Q: The target is a DUF6036 domain-containing protein from Gemmatimonadota, possibly just one domain of it: MTREQLEHAIRAACDVAKDTDLIIFGSQAILGEHPEAPAELRASVEVDVQPRNRPEGADAIDANLGELSLFHRTHGFYVHGVSIEAATLPRGWEDRTVPVSHPRFTRGHTGHCLESHDLAASKLFAFREKDRDFVRVLLVEGLVDPDLLEERIRLLPIDDEAEERLLRWLRITAGEL

The starting binder is a 71-residue minibinder: NDDDDEEELQNKLDDLYVITLDFIDGLLMAQYHYEQGKKESDTEKTLIIFIASLIAIHISFILQVKDVLNQ

Structure prediction before any mutation:
């Protein structure tokens, strides 16, 4: 996706949900902190959002703007309305979000994108091959720092075994850089 | 001066671009809600797709004009 498409998603989702603020997570949240991220990090056509003030609006977003919607078929990207509770996030993530707002391009509404290290930690917890590949590119491109990412992994609400698996993966992967 | 005039034109083009996209989205949402209520005729679906295609062509033209002005 592009930064312009993220801004479009903010306008459309806020209109559907009758909210002024979105929480933005998933891979394309990277466009908040890094609007010119490499193409490998922008390959997804899905942006995951929750209305910050009206979380019940997520279903309407998904119905109107989601996968296989007319919106998706017309614009080639889609907005997945989903509860933030579906994601496992580092403690304190709310205070680190990166705002995306413009009087014209977001119609004065704000998308609150996950900060890159919180995004990376959450993706590592999902631990699918595509999630590990995404975080590897973040590390290779120098968009996340391995030491800070370790700190964010320790802030995930996960058990010690899961945490150790993620930290082991990070140590091996960062050593291969 | 000339820079202020060019910036004003660019802002107007950006406004037109955003308004056009939001108009398309309004049409798409209206069609979605109509389909949930009852089946549409093939003629209505063809017209909606045709209008969306015309708007997409205008967006492409606006983007080309913006690129020229930024040179």
């Amino acid at each position: 996706m592009t930064r312009e498409q993220l801004e479009h998603a903010i306008r459309a989702a806020c209109d559907v949900a009758k909210d002024t603020d979105l929480i933005i997570f998933g891979s394309q949240a990277i466009l908040g902190e890094h609007p010119e991220a490499p193409a490998e990090l922008r390959a997804s056509v899905e942006v995951d959002v929750q209305p910050r003030n009206r979380p019940e609006g997520a279903d309407a977003i998904d119905a109107n703007l989601g996968e296989l919607s007319l919106f998706h078929r017309t614009h080639g990207f889609y907005v997945h309305g989903v509860s933030i509770e579906a994601a496992t996030l580092p403690r304190g993530w709310e205070d680190r979000t990166v705002p995306v707002s413009h009087p014209r391009f977001t119609r004065g509404h704000t998308g609150h994108c996950l900060e890159s290290h919180d995004l990376a930690a959450s993706k590592l917890f999902a631990f699918r091959e595509k999630d590990r590949d995404f975080v590897r590119v973040l590390l290779v491109e120098g968009l996340v720092d391995p030491d800070l990412l370790e700190e964010r992994i320790r802030l995930l609400p996960i058990d010690d075994e899961a945490e150790e698996r993620l930290l082991r993966w990070l140590r091996i992967t960062a050593g291969e850089l | 001066n000339d820079d202020d005039d060019e910036e004003e034109l660019q802002n107007k083009l950006d406004d037109l671009y955003v308004i056009t996209l939001d108009f398309i989205d309004g049409l798409l949402m209206a069609q979605y809600h109509y389909e949930q209520g009852k089946k549409e005729s093939d003629t209505e679906k063809t017209l909606i797709i045709f209008i969306a295609s015309l708007i997409a062509i205008h967006i492409s033209f606006i983007l080309q004009v913006k690129d020229v002005l930024n040179q």

Where do they meet?

A: The binder's first helix runs from the target's Arg104, Phe105 and Arg107, past Arg11 and His8, to a patch around Asn64 and Leu70. All structures and binding changes here are computed, not measured. Swapped residues are always the binder's, and their partners the target's.

Q: Val18 rests against Arg11 and Phe105, and Leu28 against Leu70 and Thr74. How does V18Q/L28Q affect recognition?

A: Predicted recognition suffers badly, and no reliable binding arrangement emerges. Both swaps put polar amides on nonpolar contacts, so either could be responsible.

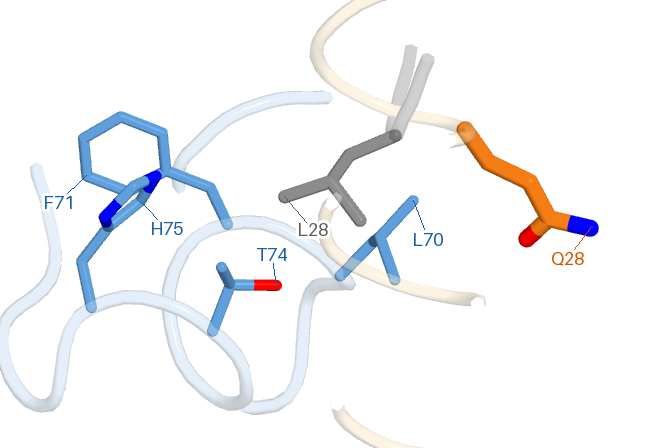
L28Q beside the target's Leu70 and Thr74, with the old side chain gray, the new one orange and target residues blue. Here and below, any dashes link polar atoms that lie close in one sampled model; a bond that most other predictions lack is treated as absent in the text.

Q: Asp15 forms a salt bridge with Arg104, and Asp22 with Arg11 and Arg107. Does D15Y/D22E improve binding?

A: No, predicted binding is far worse, with no dependable placement. Tyrosine removes a charge, and glutamate may reach too far.

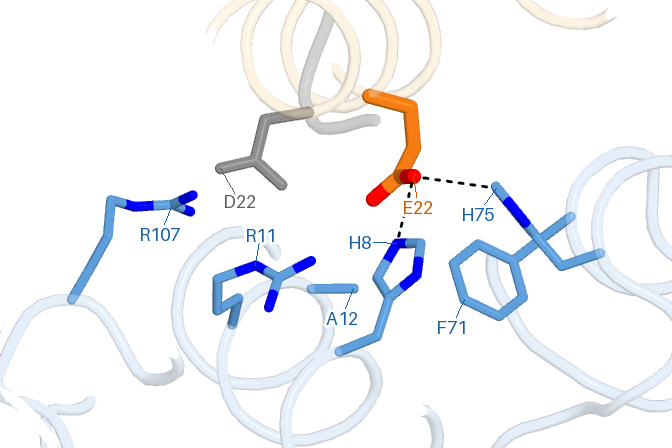
D22E near the target's Arg11 and Arg107.

Q: Asp14 touches Phe105, and Leu28 touches Leu70 and Thr74. What's D14I/L28N likely to do?

A: Likely diminish binding greatly. The model cannot place this mutant convincingly; asparagine may be too short and polar to replace leucine.

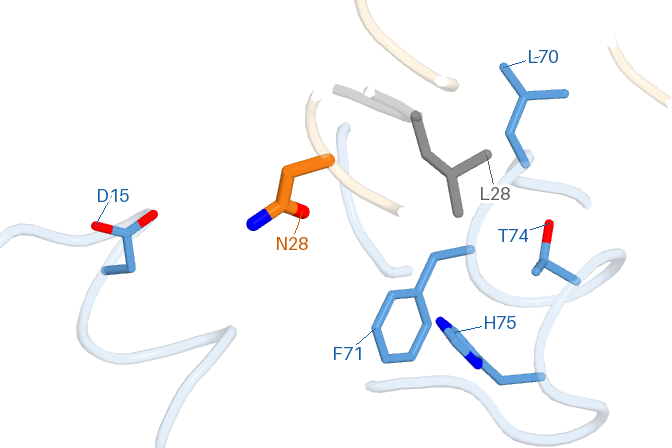
L28N overlaid on the parent's pose, near the target's Leu70 and Thr74.

Q: Asp22 pairs with Arg11 and Arg107, while Asp25 hydrogen-bonds to His8 and His75. What is the effect of D22N/D25L?

A: Predicted recognition falls sharply, leaving the arrangement uncertain. Asparagine lacks the charge for salt bridges, and leucine's side chain cannot hydrogen-bond, so both probably cost something.

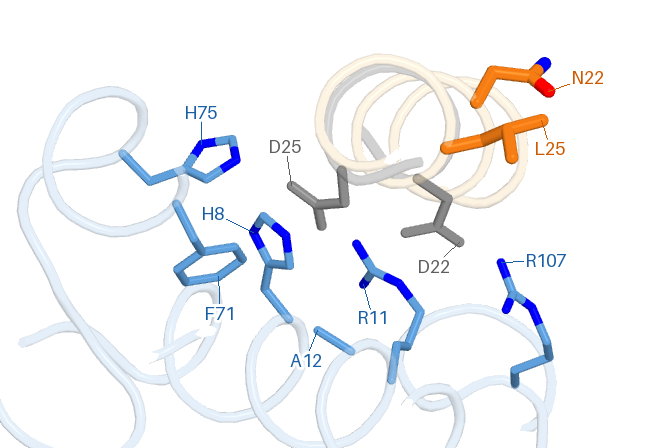
D22N/D25L overlaid on the parent's pose, near the target's His8, Arg11, His75 and Arg107.

Q: Gly26 has no consistent partner, and Tyr32 lies against Ala63 and Asn64. Does G26K/Y32Q improve binding?

A: Yes, in the prediction, and this mutant becomes the parent sequence. Lys26 forms a salt bridge with the target's Asp15. Gln32 hydrogen-bonds to the backbone of Ala63 and Leu70 and touches Ser69 and Leu70, while the binder's Asn11 gains a hydrogen bond to Arg104. Both swaps add polar pairings, so either may explain the gain.

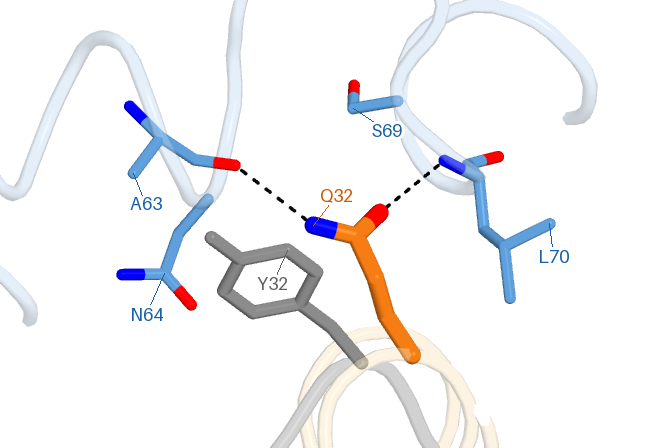
Y32Q among the target's Ala63, Asn64, Ser69 and Leu70.

Q: Tyr17 hydrogen-bonds to Glu4, and Leu28 covers Leu70 and Thr74. What's Y17L/L28A likely to do?

A: Likely weaken binding. Leu17 finds no lasting partner, and Ala28 reaches Leu70 but not Thr74. The lost hydroxyl and reduced packing may both matter.

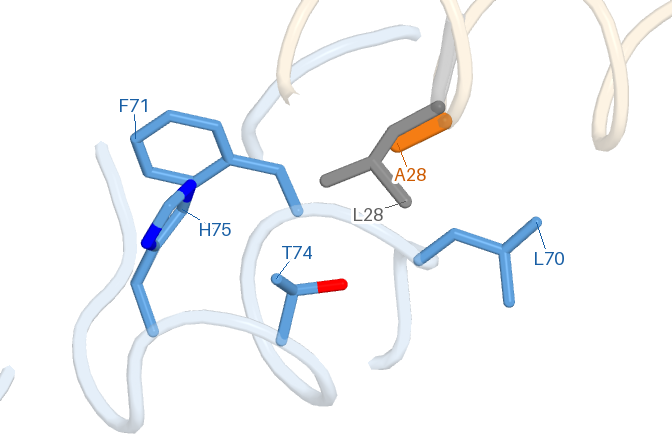
L28A near the target's Leu70 and Thr74.

Q: Met29 touches Val16 and Asn64, while Gly37 has no regular contact. How does M29I/G37A affect recognition?

A: Predicted recognition improves greatly, making this the new parent sequence. Ile29 sits against Asn64 and Leu65; Ala37 remains off the interface. The binder's Asn11 adds a backbone hydrogen bond to Arg104 and its Val18 reaches Arg107, though its Tyr17 stops packing against Glu4. Isoleucine may fit more snugly, and alanine may steady the helix, but their effects aren't separated.

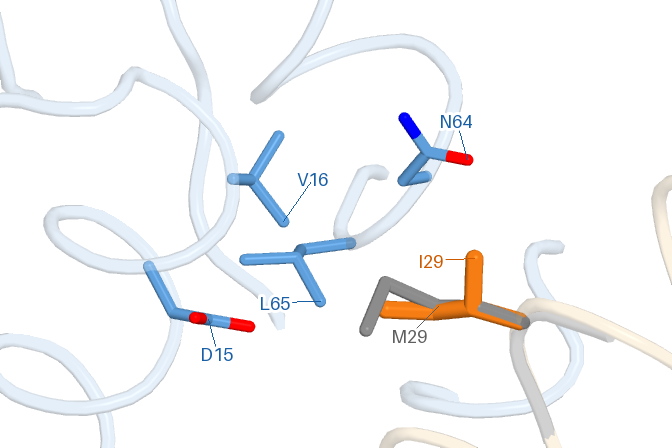
M29I beside the target's Val16, Asn64 and Leu65.

Q: Tyr17 hydrogen-bonds to Glu4, and Leu21 leans on His8. Does Y17W/L21D improve binding?

A: No, predicted binding is worse. Asp21 keeps His8 and gains a salt bridge with Arg11, but Trp17 loses Glu4. The binder's Asn11 backbone bond and Asp15 salt bridge to Arg104 also disappear, perhaps outweighing the new pairing.

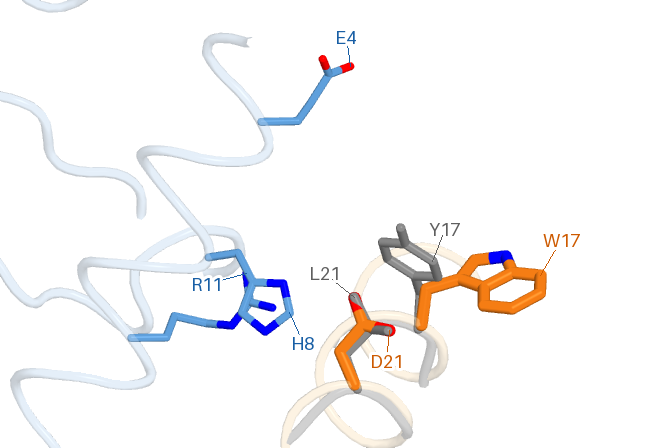
Y17W/L21D near the target's Glu4, His8 and Arg11.

Q: Val18 nestles among Arg11, Phe105 and Arg107, and Asp22 pairs with both arginines. What's V18R/D22L likely to do?

A: Likely diminish binding severely, with no trustworthy arrangement predicted. Adding positive charge and removing negative charge beside two arginines probably causes repulsion.

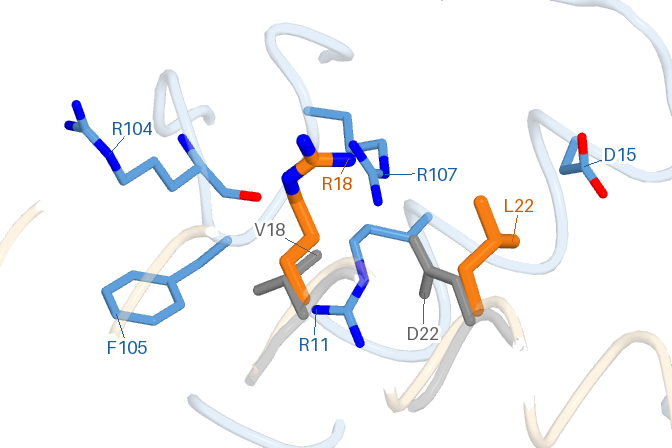
V18R/D22L overlaid on the parent's pose, near the target's Arg11, Phe105 and Arg107.

Q: Glu35 grazes Leu70, and Gln64, on the binder's second helix, grazes Arg107. What is the effect of E35M/Q64F?

A: Predicted recognition suffers greatly. Met35 still only brushes Leu70, Phe64 has no stable partner, and the binder's Val18 loses Arg107. These small contact changes don't explain so large a drop.

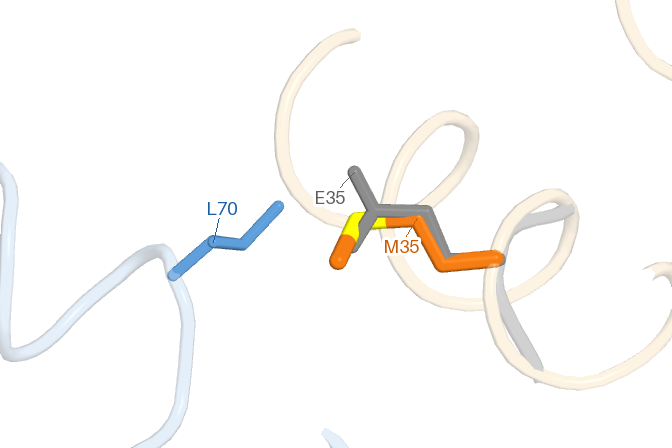
E35M near the target's Leu70.

Q: Ile29 sits against Asn64 and Leu65, and Gln32 bonds to the backbone of Ala63 and Leu70. Does I29A/Q32A improve binding?

A: No, predicted binding is much worse. Ala29 loses its partners and Ala32 hardly reaches Leu70, presumably because both are too short. The binder's His33 also loses its hydrogen bond to Asn64.

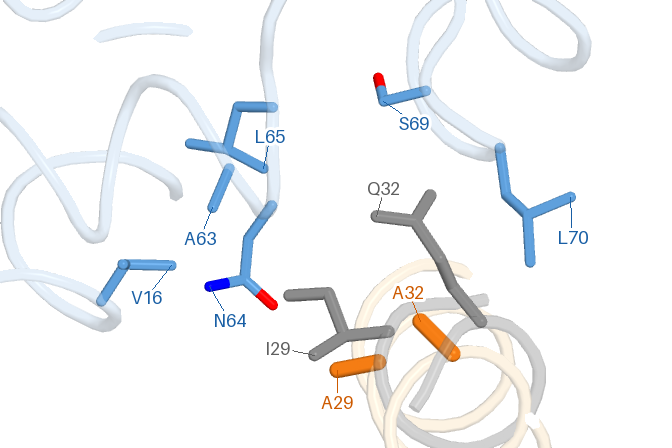
I29A/Q32A near the target's Ala63, Asn64, Leu65 and Leu70.

Q: Asn11 hydrogen-bonds to Arg104, and Ile29 contacts Asn64 and Leu65. What's N11A/I29F likely to do?

A: Likely reduce binding. Ala11 keeps only the backbone bond. Phe29 adds Val16, but the binder's His33 lets go of Asn64. The lost hydrogen bonds may count for more than the extra packing.

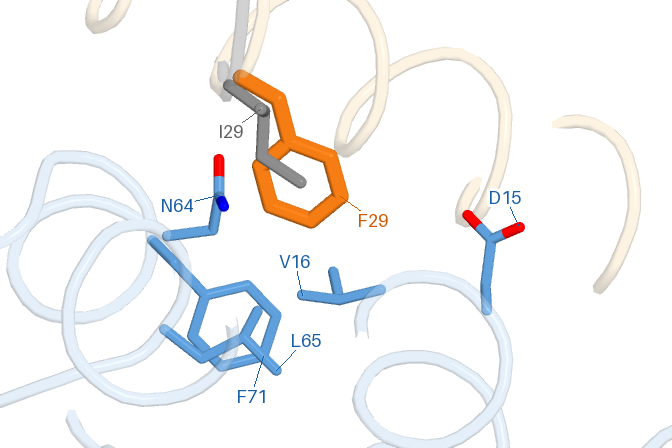
I29F beside the target's Val16, Asn64 and Leu65.

Q: Ile19 just brushes Arg107, and Gln31 rests on Leu70. How does I19W/Q31I affect recognition?

A: Predicted recognition suffers. Trp19 lies against Arg107 and Ile31 keeps Leu70, but the binder's Val18 loses Arg107, and its Asn11 backbone bond and Asp15 salt bridge to Arg104 go. The bulky ring may disturb that target loop.

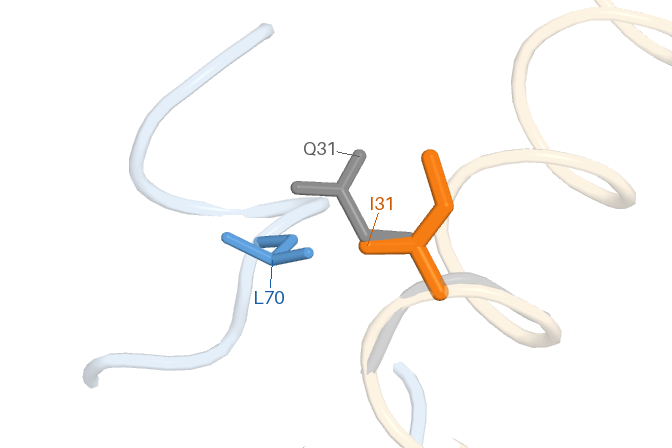
Q31I beside the target's Leu70.

Q: Asp14 touches Phe105, and Gln32 bonds to the backbone of Ala63 and Leu70. Does D14V/Q32F improve binding?

A: No, it's predicted to make binding worse. Val14 keeps Phe105, while Phe32 lies against Ala63 and Asn64, as tyrosine did, without the hydrogen bonds. That suggests glutamine's amide matters, though contacts with Arg104 and Arg107 also thin out.

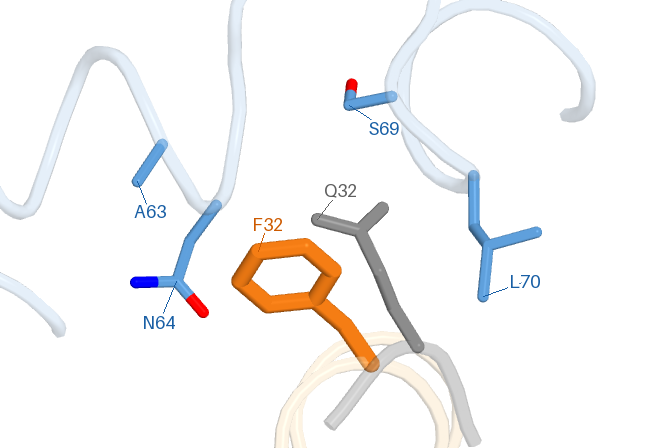
Q32F among the target's Ala63, Asn64, Ser69 and Leu70.

Q: Asp14 and Val18 both touch Phe105, and Val18 also meets Arg11 and Arg107. What's D14F/V18D likely to do?

A: Likely diminish binding a great deal. Asp18 forms a salt bridge with Arg11, but neither position holds Phe105, and hydrogen bonds to Glu4 and Arg104 are lost. Charge apparently cannot replace the packing here.

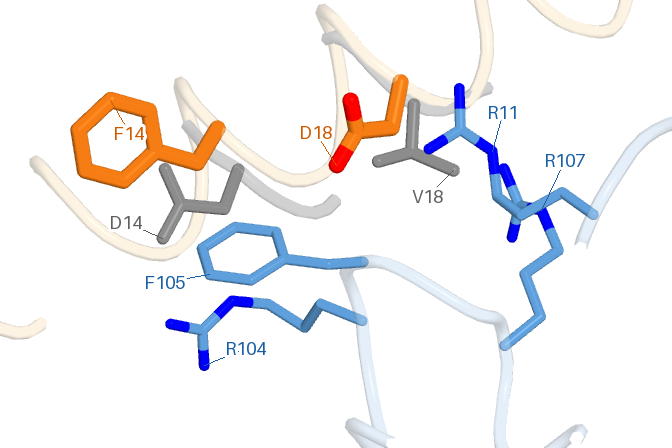
D14F/V18D near the target's Arg11, Phe105 and Arg107.

Q: Leu28 and Gln31 share Leu70, and Leu28 also touches Thr74. What is the effect of L28Q/Q31R?

A: Predicted recognition drops steeply. Both keep their partners, and Gln28 even hydrogen-bonds to Thr74, but the binder's Gln32 loses its bond to Ala63, and its Asn11 the backbone bond to Arg104. A polar group at 28 probably suits Leu70 poorly, though Arg31 may contribute.

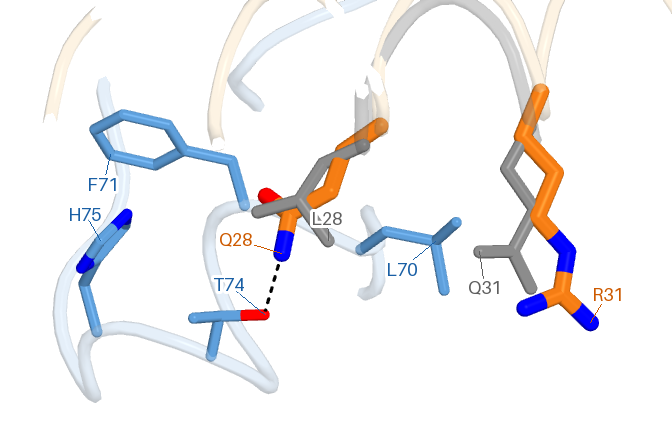
L28Q/Q31R near the target's Leu70 and Thr74.

Q: Leu28 covers Leu70 and Thr74, and Ile29 covers Asn64 and Leu65. Does L28M/I29E improve binding?

A: No, predicted binding is far worse, with no convincing placement. Methionine stays nonpolar, so a charge against Leu65 seems the likelier cause.

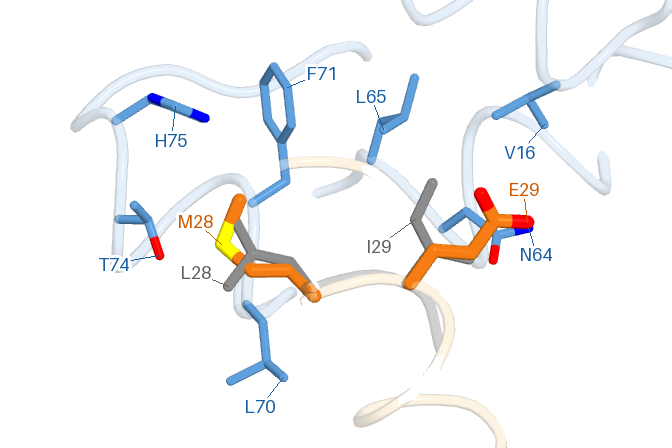
L28M/I29E near the target's Asn64, Leu65, Leu70 and Thr74.

Q: Leu28 and Gln31 both rest on Leu70. What's L28R/Q31A likely to do?

A: Likely weaken binding drastically, and the arrangement is again uncertain. Arginine brings charge to a nonpolar contact, while alanine probably offers less packing.

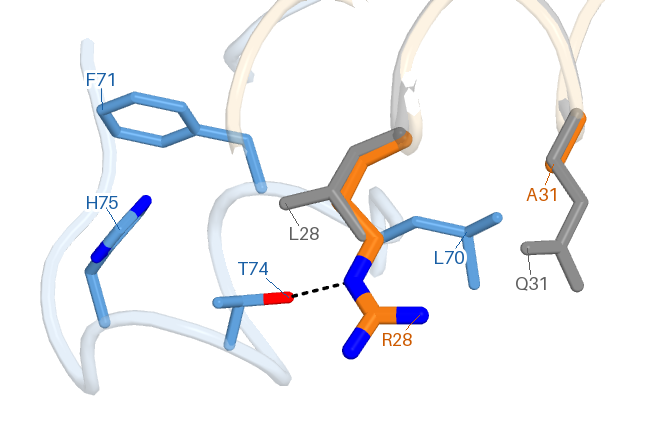
L28R/Q31A near the target's Leu70 and Thr74.

Q: Which design is best overall?

A: G26K/M29I/Y32Q/G37A, which has a confidently modelled interface and is predicted to bind far better than the start: NDDDDEEELQNKLDDLYVITLDFIDKLLIAQQHYEQAKKESDTEKTLIIFIASLIAIHISFILQVKDVLNQ

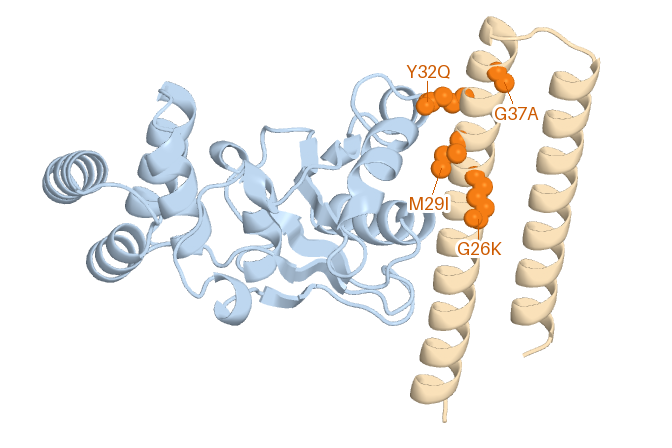
The final complex, with the target pale blue, the binder pale orange and side chains that differ from the start as orange spheres.

Q: What does this target want from a binder?

A: The predictions favor one helix alternating polar anchors with compact nonpolar contacts, though paired swaps leave each position's share uncertain. On the charged side, they favor Asn11 and Asp15 for the target's Arg104, Asp22 for its Arg11 and Arg107, and Lys26 for its Asp15. The binder's Tyr17, Asp25, Gln32 and His33 supply hydrogen bonds to the target's Glu4, two histidines, backbone and Asn64, respectively.

For packing, they favor Val18 against the target's Phe105, Leu21 against its His8, Leu28 against its Leu70 and Thr74, and Ile29 against its Leu65. They argue against polar or charged side chains at those four binder positions, shrinking 28, 29 or 32, altering Asp22, and adding aromatic bulk merely to gain contact.